Engineer: The target is a RidA family protein from Paracoccaceae, and the site is a patch of helices and adjoining loops. The binder is a nanobody, numbered sequentially rather than by an antibody scheme.

Target: MTKTMNPKIETYSSNRPWEVTHRHSRGVSYGGIFETCLTSPSNPDGTIIGKGDLYAQTVRCYEIILETMKTAGYTPEDLVRCDVWLLDTAQYEIAARAHRDMVPETIRPVLSFIGCANFWHPDILVEVSVRAFR

Starting binder: QVQLQESGGGLVQAGGSLRLSCAASGITSSVRKVAWYRQTPGKQRERIAIIYPVGYPEYVDSVKGRFTISRDDAKNTMYLQMNSLIPEDTAVYYCNLILFNSPSTDEFWGRGTQVTVSS

This is the structural model for those sequences.
């Protein structure tokens, strides 16, 4: 956990190289709200996993997010929003399955599947962002 | 081929403790959901504790505060620590493993271990 100059805002890292290089956080919390930026399906060293495998990539995005939430003191019960960005929205059901597998069955955040033109790495098929509240 | 083997069951006096273990073999996936169920004669199997993939546990009210589910992914073993046992905890306890594989999800069950709590 890293605090900013504004003591009401806390920041959290997933220890990926671009967080240092581009001076951004994986997640932030303020006033009971936790939120992330779009999260890529990466290894800690910054390599992208699961080339060609939308399910594996979506699972990895959720793993990074949920681990960051845990560090921040949030649980899956606190999820209010999941936004899933896809290269190919025709494949959305595969990403939806990963969502159902990673989020407890009693937790019902808003969930959106959004199409985009591309991501920063050619192997990325999906990125996910979330918001939580407690 | 994934196989699950429970151990640690037995007879215990009310107020006592037991630790159940479930050893898994043949696992090739790291993304998993693990649970403990129990069943008394004539009743349906009840899920009493679960750990979701990133280690988030949930319990049914009847065991919350008394039972603790845990896992050791390096050993492919999961545990149920049962404290403050009461006669109503008497049941066959089953471990349950769900592996998240593409394109399907695979579910596995152990054979069960008897826990008997005497008054």
């Amino acid at each position: 956990m890293t605090k900013t100059m504004n003591p009401k805002i806390e920041t959290y890292s997933s220890n990926r190289p671009w967080e240092v290089t581009h001076r951004h956080s994986r997640g932030v919390s303020y006033g009971g709200i936790f939120e992330t930026c779009l999260t890529s399906p990466s290894n800690p060293d910054g390599t992208i996993i699961g080339k060609g495998d939308l399910y594996a990539q979506t699972v990895r995005c959720y793993e990074i997010i949920l681990e960051t939430m845990k560090t921040a003191g949030y649980t899956p019960e606190d999820l209010v929003r999941c936004d899933v960005w896809l290269l190919d929205t025709a494949q959305y059901e595969i990403a939806a399955r990963a969502h159902r597998d990673m989020v407890p069955e009693t937790i019902r955040p808003v969930l959106s599947f959004i199409g985009c033109a591309n991501f920063w790495h050619p192997d990325i098929l999906v990125e996910v962002s979330v918001r939580a509240f407690r | 081929q994934v196989q699950l083997q429970e151990s640690g069951g037995g007879l215990v006096q009310a107020g006592g403790s037991l630790r159940l273990s479930c050893a898994a073999s043949g696992i090739t996936s790291s993304v998993r959901k693990v649970a403990w169920y129990r069943q008394t004669p004539g009743k349906q199997r009840e899920r009493i504790a679960i750990i979701y993939p990133v280690g988030y546990p949930e319990y049914v009210d009847s065991v919350k505060g008394r039972f603790t589910i845990s896992r050791d992914d390096a050993k492919n073993t999961m545990y149920l620590q049962m404290n403050s046992l009461i006669p109503e905890d008497t049941a066959v306890y089953y471990c349950n493993l769900i592996l998240f594989n593409s394109p399907s999800t695979d579910e596995f069950w152990g054979r069960g271990t008897q826990v008997t709590v005497s008054s």

Analyst: All structures and effects on binding here are computed estimates, untested by experiment. The starting binder has no reliable placement on the target.

Engineer: The first step mutates the binder's CDR3: Phe100→Gly + Thr105→Val. What happens?

Analyst: It comes out about level in the prediction, so the start remains the running best. Neither design docks convincingly enough to compare contacts.

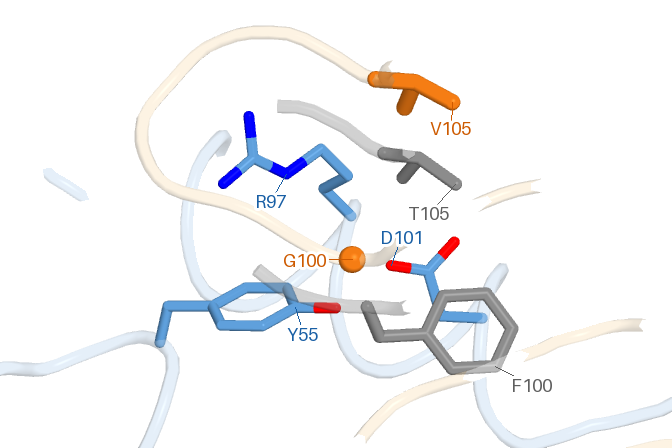
Phe100→Gly + Thr105→Val, with old side chains gray, new ones orange, and target Tyr55, Arg97 and Asp101 blue. Throughout, dashed lines are the polar contacts of just the one model drawn; the text counts only contacts that most of the models share.

Engineer: What about Pro53→Gly + Pro103→Leu, in CDR2 and CDR3?

Analyst: That pair comes out behind in the prediction. Its placement stays uncertain, so no contact explains why.

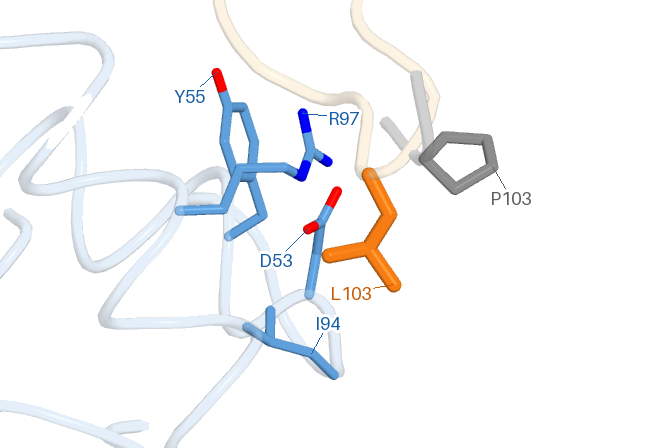
Pro103→Leu, with target Asp53, Tyr55, Ile94 and Arg97.

Engineer: And Tyr56→Trp + Asn101→Asp, in the same loops?

Analyst: The prediction is roughly unchanged, and neither is kept. A pose does emerge, with binder Trp56 against target Lys70, Thr75 and Pro76, while binder Asp101 finds no consistent partner.

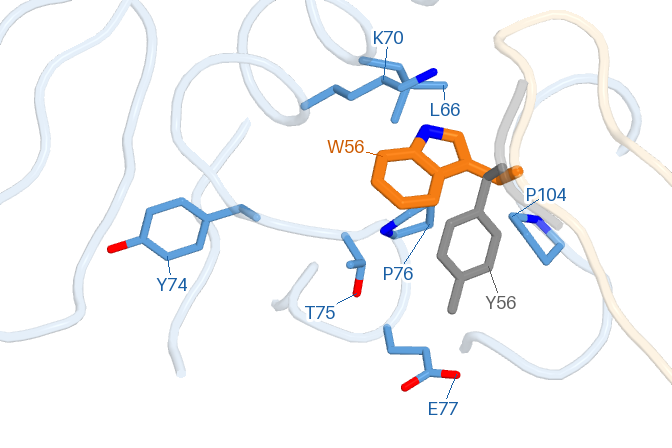
Tyr56→Trp, with target Lys70, Thr75 and Pro76.

Engineer: How does Tyr52→Val + Tyr56→Lys fare?

Analyst: It falls behind the start in the prediction. CDR2 gives up aromatic rings, but without a dependable pose the cause is unclear.

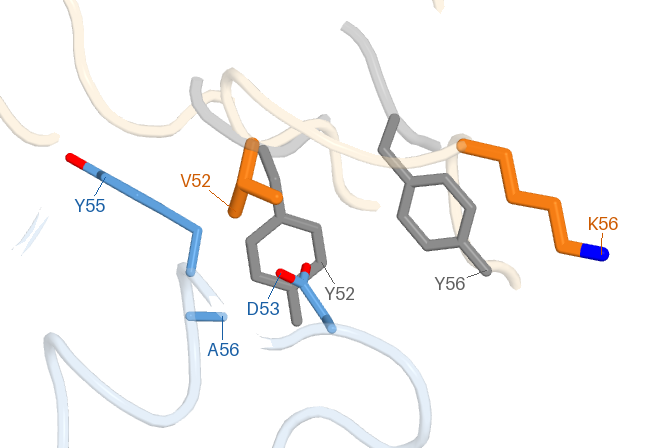
Tyr52→Val + Tyr56→Lys, with the old binder laid onto the new pose, and target Asp53, Tyr55 and Ala56.

Engineer: Pro53→Ala by itself?

Analyst: Behind in the prediction, and still unplaced. Proline's rigidity may help shape CDR2, though no contacts confirm that.

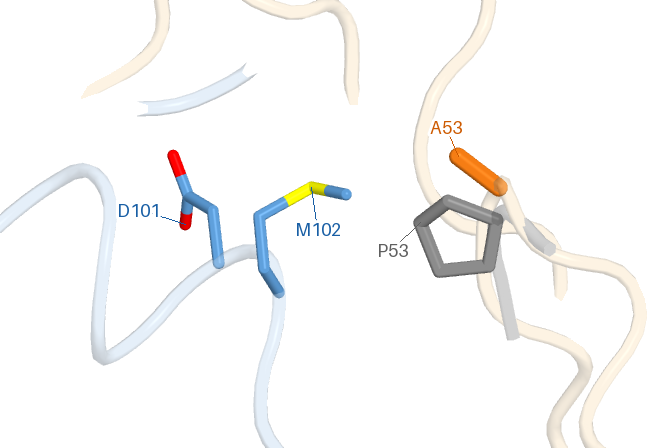
Pro53→Ala, with target Asp101 and Met102.

Engineer: What does Tyr52→Ile + Asn101→Arg do?

Analyst: It also comes out behind in the prediction. The pose is unresolved, and neither mutation can be singled out.

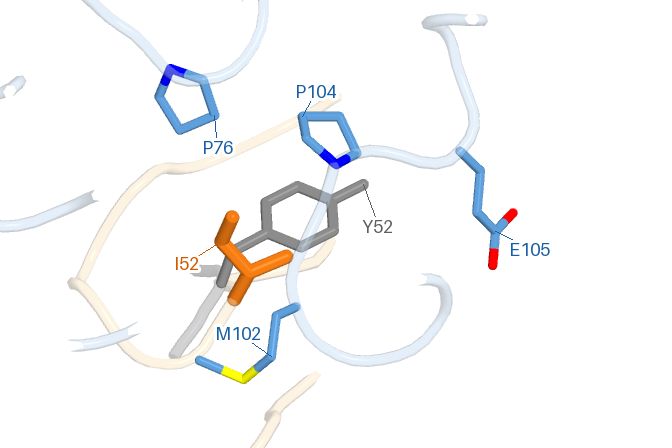
Tyr52→Ile, with target Pro76, Met102, Pro104 and Glu105.

Engineer: And Pro103→Lys, in CDR3?

Analyst: This comes out far ahead in the prediction and becomes the running best. The binder now has a defined pose, yet its Lys103 only grazes target Arg97, which hardly explains the gain. Removing proline may let CDR3 adopt a better shape. Leucine here accompanies a loss in the earlier step, but that step also changes binder Pro53.

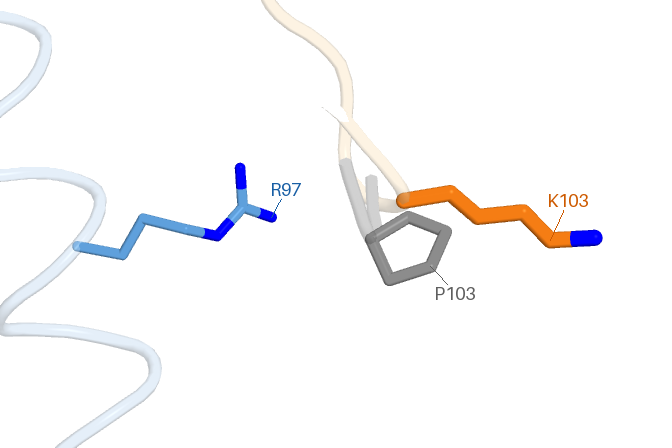
Pro103→Lys, with target Arg97.

Engineer: From there, Val31→Tyr + Tyr52→Thr?

Analyst: The prediction puts it far behind, and the pose becomes uncertain again. In the running best, CDR1's Val31 brushes target Val59, Glu63 and Met102, while binder Tyr52 rests on target Pro104. Crowding at the former or lost ring packing at the latter could be responsible.

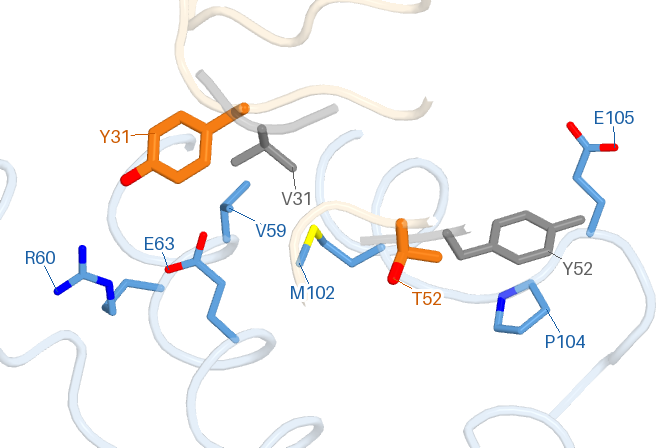
Val31→Tyr + Tyr52→Thr, with target Val59, Glu63, Met102 and Pro104.

Engineer: How about Tyr56→Phe + Phe100→Trp?

Analyst: It comes out behind in the prediction. Binder Tyr56 lies against target Thr75, Pro76, Glu77 and Pro104, hydrogen-bonding to that glutamate. Phenylalanine, lacking the hydroxyl, loses the bond and sits against target Leu66, Lys70, Thr75 and Pro76. Binder Trp100 meets target Asp101 as its predecessor does. The lost bond is a plausible cause, but so is the added bulk.

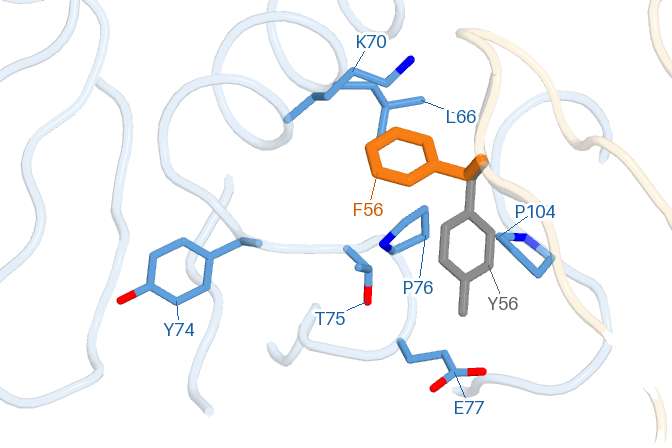
Tyr56→Phe, with target Leu66, Lys70, Thr75, Pro76 and Glu77.

Engineer: What comes of Phe100→Gly + Asn101→Ser?

Analyst: It lands far ahead in the prediction, and both carry forward. Where phenylalanine presses on target Asp101, glycine only skims it and target Tyr55. Binder Ser101 keeps the backbone hydrogen bond to target Arg97.

Elsewhere, binder Arg32 now hydrogen-bonds to target Tyr55 and lies against target Val59, and binder Lys33 bonds to the backbone of target Arg100. Binder Glu58 loses its bond to target Thr106. Smaller CDR3 side chains may give CDR1 room to approach.

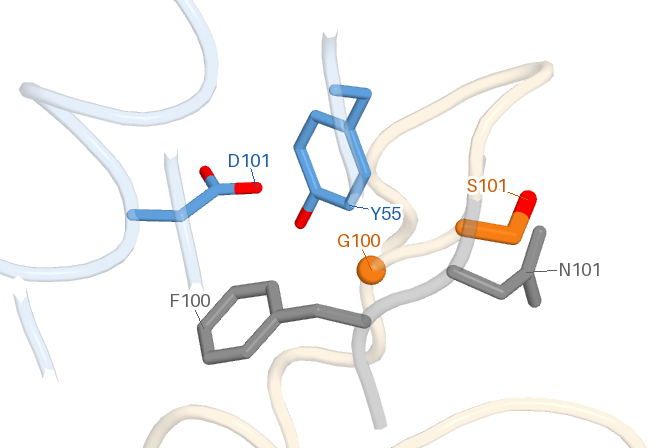
Phe100→Gly + Asn101→Ser, with target Tyr55 and Asp101.

Engineer: Next, Gly100→Tyr + Lys103→Val?

Analyst: Far behind the new running best in the prediction. Valine grazes target Arg97 much as lysine does, while tyrosine settles against target Asp101. Binder Val54 and Ser102 gain packing with target Glu63 and Tyr55 respectively, but the contacts just gained by binder Arg32 and Lys33 vanish. That suggests a ring here holds CDR1 away.

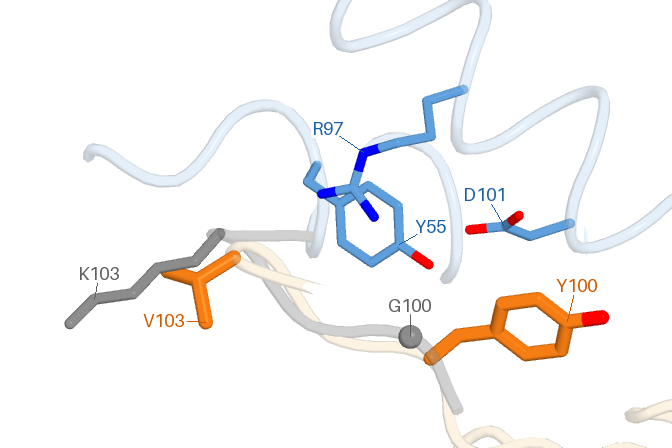
Gly100→Tyr + Lys103→Val, with target Tyr55, Arg97 and Asp101.

Engineer: And Gly55→Asp + Glu58→Lys, in CDR2?

Analyst: The pair comes out ahead in the prediction and joins the running best. Binder Gly55 scarcely reaches target Lys70, whereas aspartate forms a salt bridge and a backbone hydrogen bond with it. Binder Glu58 sits against the like-charged target Glu77, and lysine turns that into a salt bridge.

Binder Tyr52 gains packing with target Glu105, and binder Tyr56 gains hydrogen bonds to target Thr75 and Glu77. Bonds from binder Lys33 to target Val103's backbone, and from binder Val54's backbone to target Lys70, disappear. Better charge matching probably helps, though neither mutation is isolated.

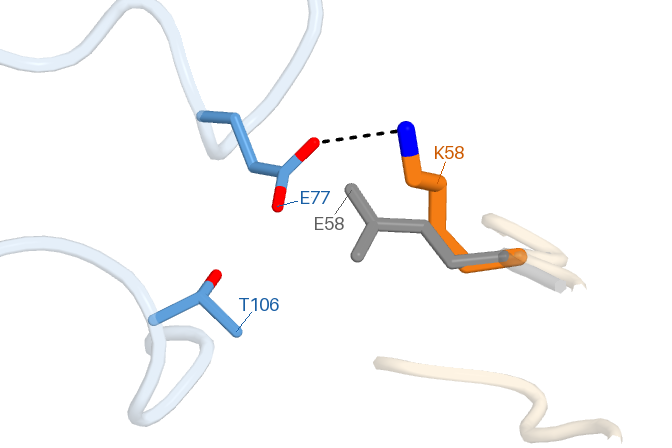
Glu58→Lys, with target Glu77 and Thr106.

Engineer: What about Gly100→Tyr + Ser101→Thr?

Analyst: In the prediction it drops far behind. Threonine retains the backbone bond to target Arg97, and tyrosine again leans on target Asp101. Binder Val54 picks up target Glu63, and binder Ser102 picks up target Asp53 and Tyr55, but the same CDR1 contacts are lost. Seeing this with different accompanying mutations points toward the tyrosine.

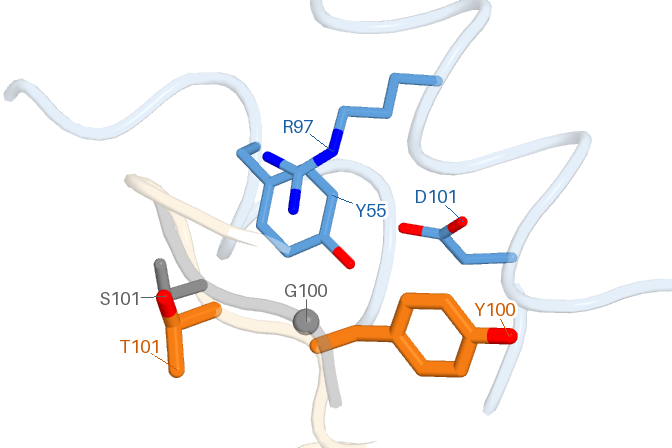
Gly100→Tyr + Ser101→Thr, with target Tyr55, Arg97 and Asp101.

Engineer: How does Tyr56→Arg + Ser102→Phe do?

Analyst: It comes out far behind in the prediction, with no trustworthy placement. Beforehand, binder Tyr56 nestles against target Thr75, Pro76 and Glu77, and binder Ser102's backbone bonds to target Arg97. Arginine may replace the ring poorly, or phenylalanine may crowd CDR3.

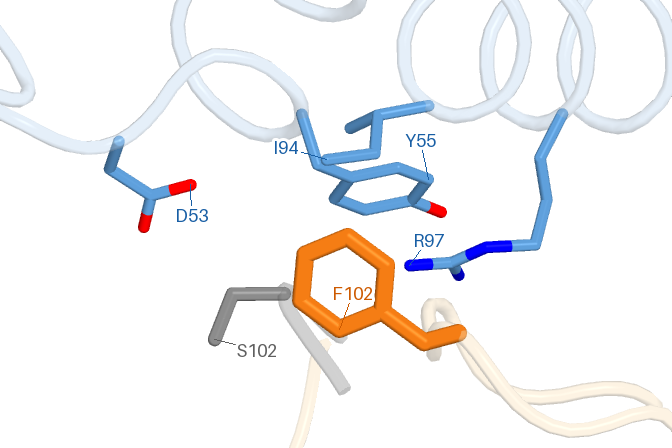
Ser102→Phe, laid onto the earlier design's pose, with target Asp53, Tyr55, Ile94 and Arg97.

Engineer: Ser104→Thr, in CDR3?

Analyst: About even in the prediction, so serine stays. Either residue bonds to target Arg97 through its backbone, which may be why an extra methyl matters little.

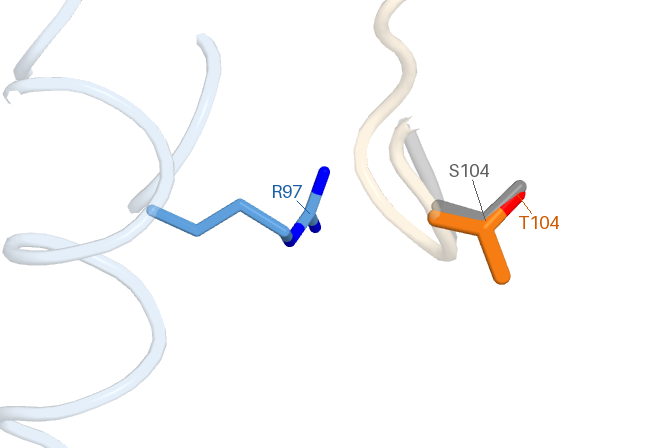
Ser104→Thr, with target Arg97.

Engineer: And its neighbor, Thr105→Met?

Analyst: That alone comes out far behind in the prediction. Threonine fits against target Arg97 and Asp101 and hydrogen-bonds to both; methionine keeps only packing with the aspartate. Binder Lys33, Tyr56 and Ser104 also lose bonds to target Arg100, Thr75 and Arg97 respectively, although that lysine gains a salt bridge with target Glu105. A long side chain without a hydroxyl seems to unsettle this polar patch.

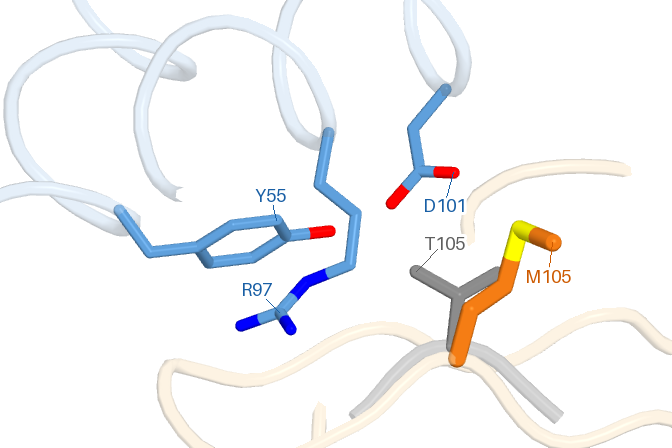
Thr105→Met, with target Tyr55, Arg97 and Asp101.

Engineer: What happens with Tyr52→Lys + Ser104→Gln?

Analyst: The prediction leaves it far behind, without a clear pose. In the running best, binder Tyr52 covers target Pro104 and Glu105 and hydrogen-bonds to the latter, while binder Ser104's backbone bonds to target Arg97. Lysine's charge may not compensate for the missing ring, but glutamine could contribute too.

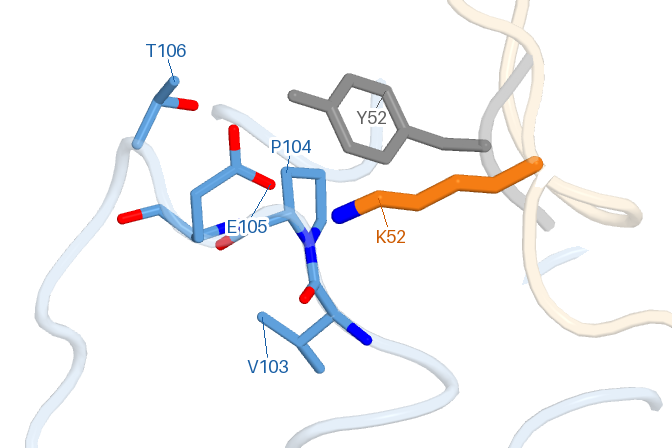
Tyr52→Lys, laid onto the earlier design's pose, with target Val103, Pro104, Glu105 and Thr106.

Engineer: Which design is best overall?

Analyst: The one carrying Gly55→Asp + Glu58→Lys + Phe100→Gly + Asn101→Ser + Pro103→Lys. It comes out far ahead of the start in the prediction, with a confidently modeled interface.

Final binder: QVQLQESGGGLVQAGGSLRLSCAASGITSSVRKVAWYRQTPGKQRERIAIIYPVDYPKYVDSVKGRFTISRDDAKNTMYLQMNSLIPEDTAVYYCNLILGSSKSTDEFWGRGTQVTVSS

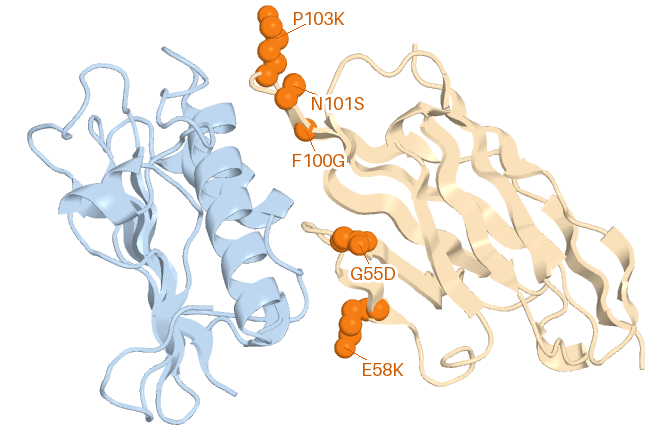
The final complex, with the target pale blue, the binder pale orange, and side chains that differ from the start as orange spheres.

Engineer: So what does this target want from a binder?

Analyst: In CDR3, the predictions favor lysine over proline at 103, with binder Ser101, Ser102 and Ser104 offering their backbone to target Arg97, and a small, polar Thr105 meeting target Arg97 and Asp101. Binder Gly100, alongside Ser101, appears to let CDR1's Arg32 and Lys33 reach target Tyr55, Val59 and the Arg100 backbone.

In CDR2, they favor tyrosines at 52 and 56, lying against target Pro104 and Pro76 and hydrogen-bonding nearby. Binder Pro53 and Val54 supply nonpolar packing against target Met102 and Leu66. Complementary charges complete the interface: binder Asp55, Lys58 and framework Arg47 pair with target Lys70, Glu77 and Glu105 respectively.

The predictions argue against methionine at binder position 105 and alanine at 53. On the less direct evidence of paired mutations, they also disfavor a bulky ring at binder position 100 and nonaromatic replacements for its Tyr52 or Tyr56.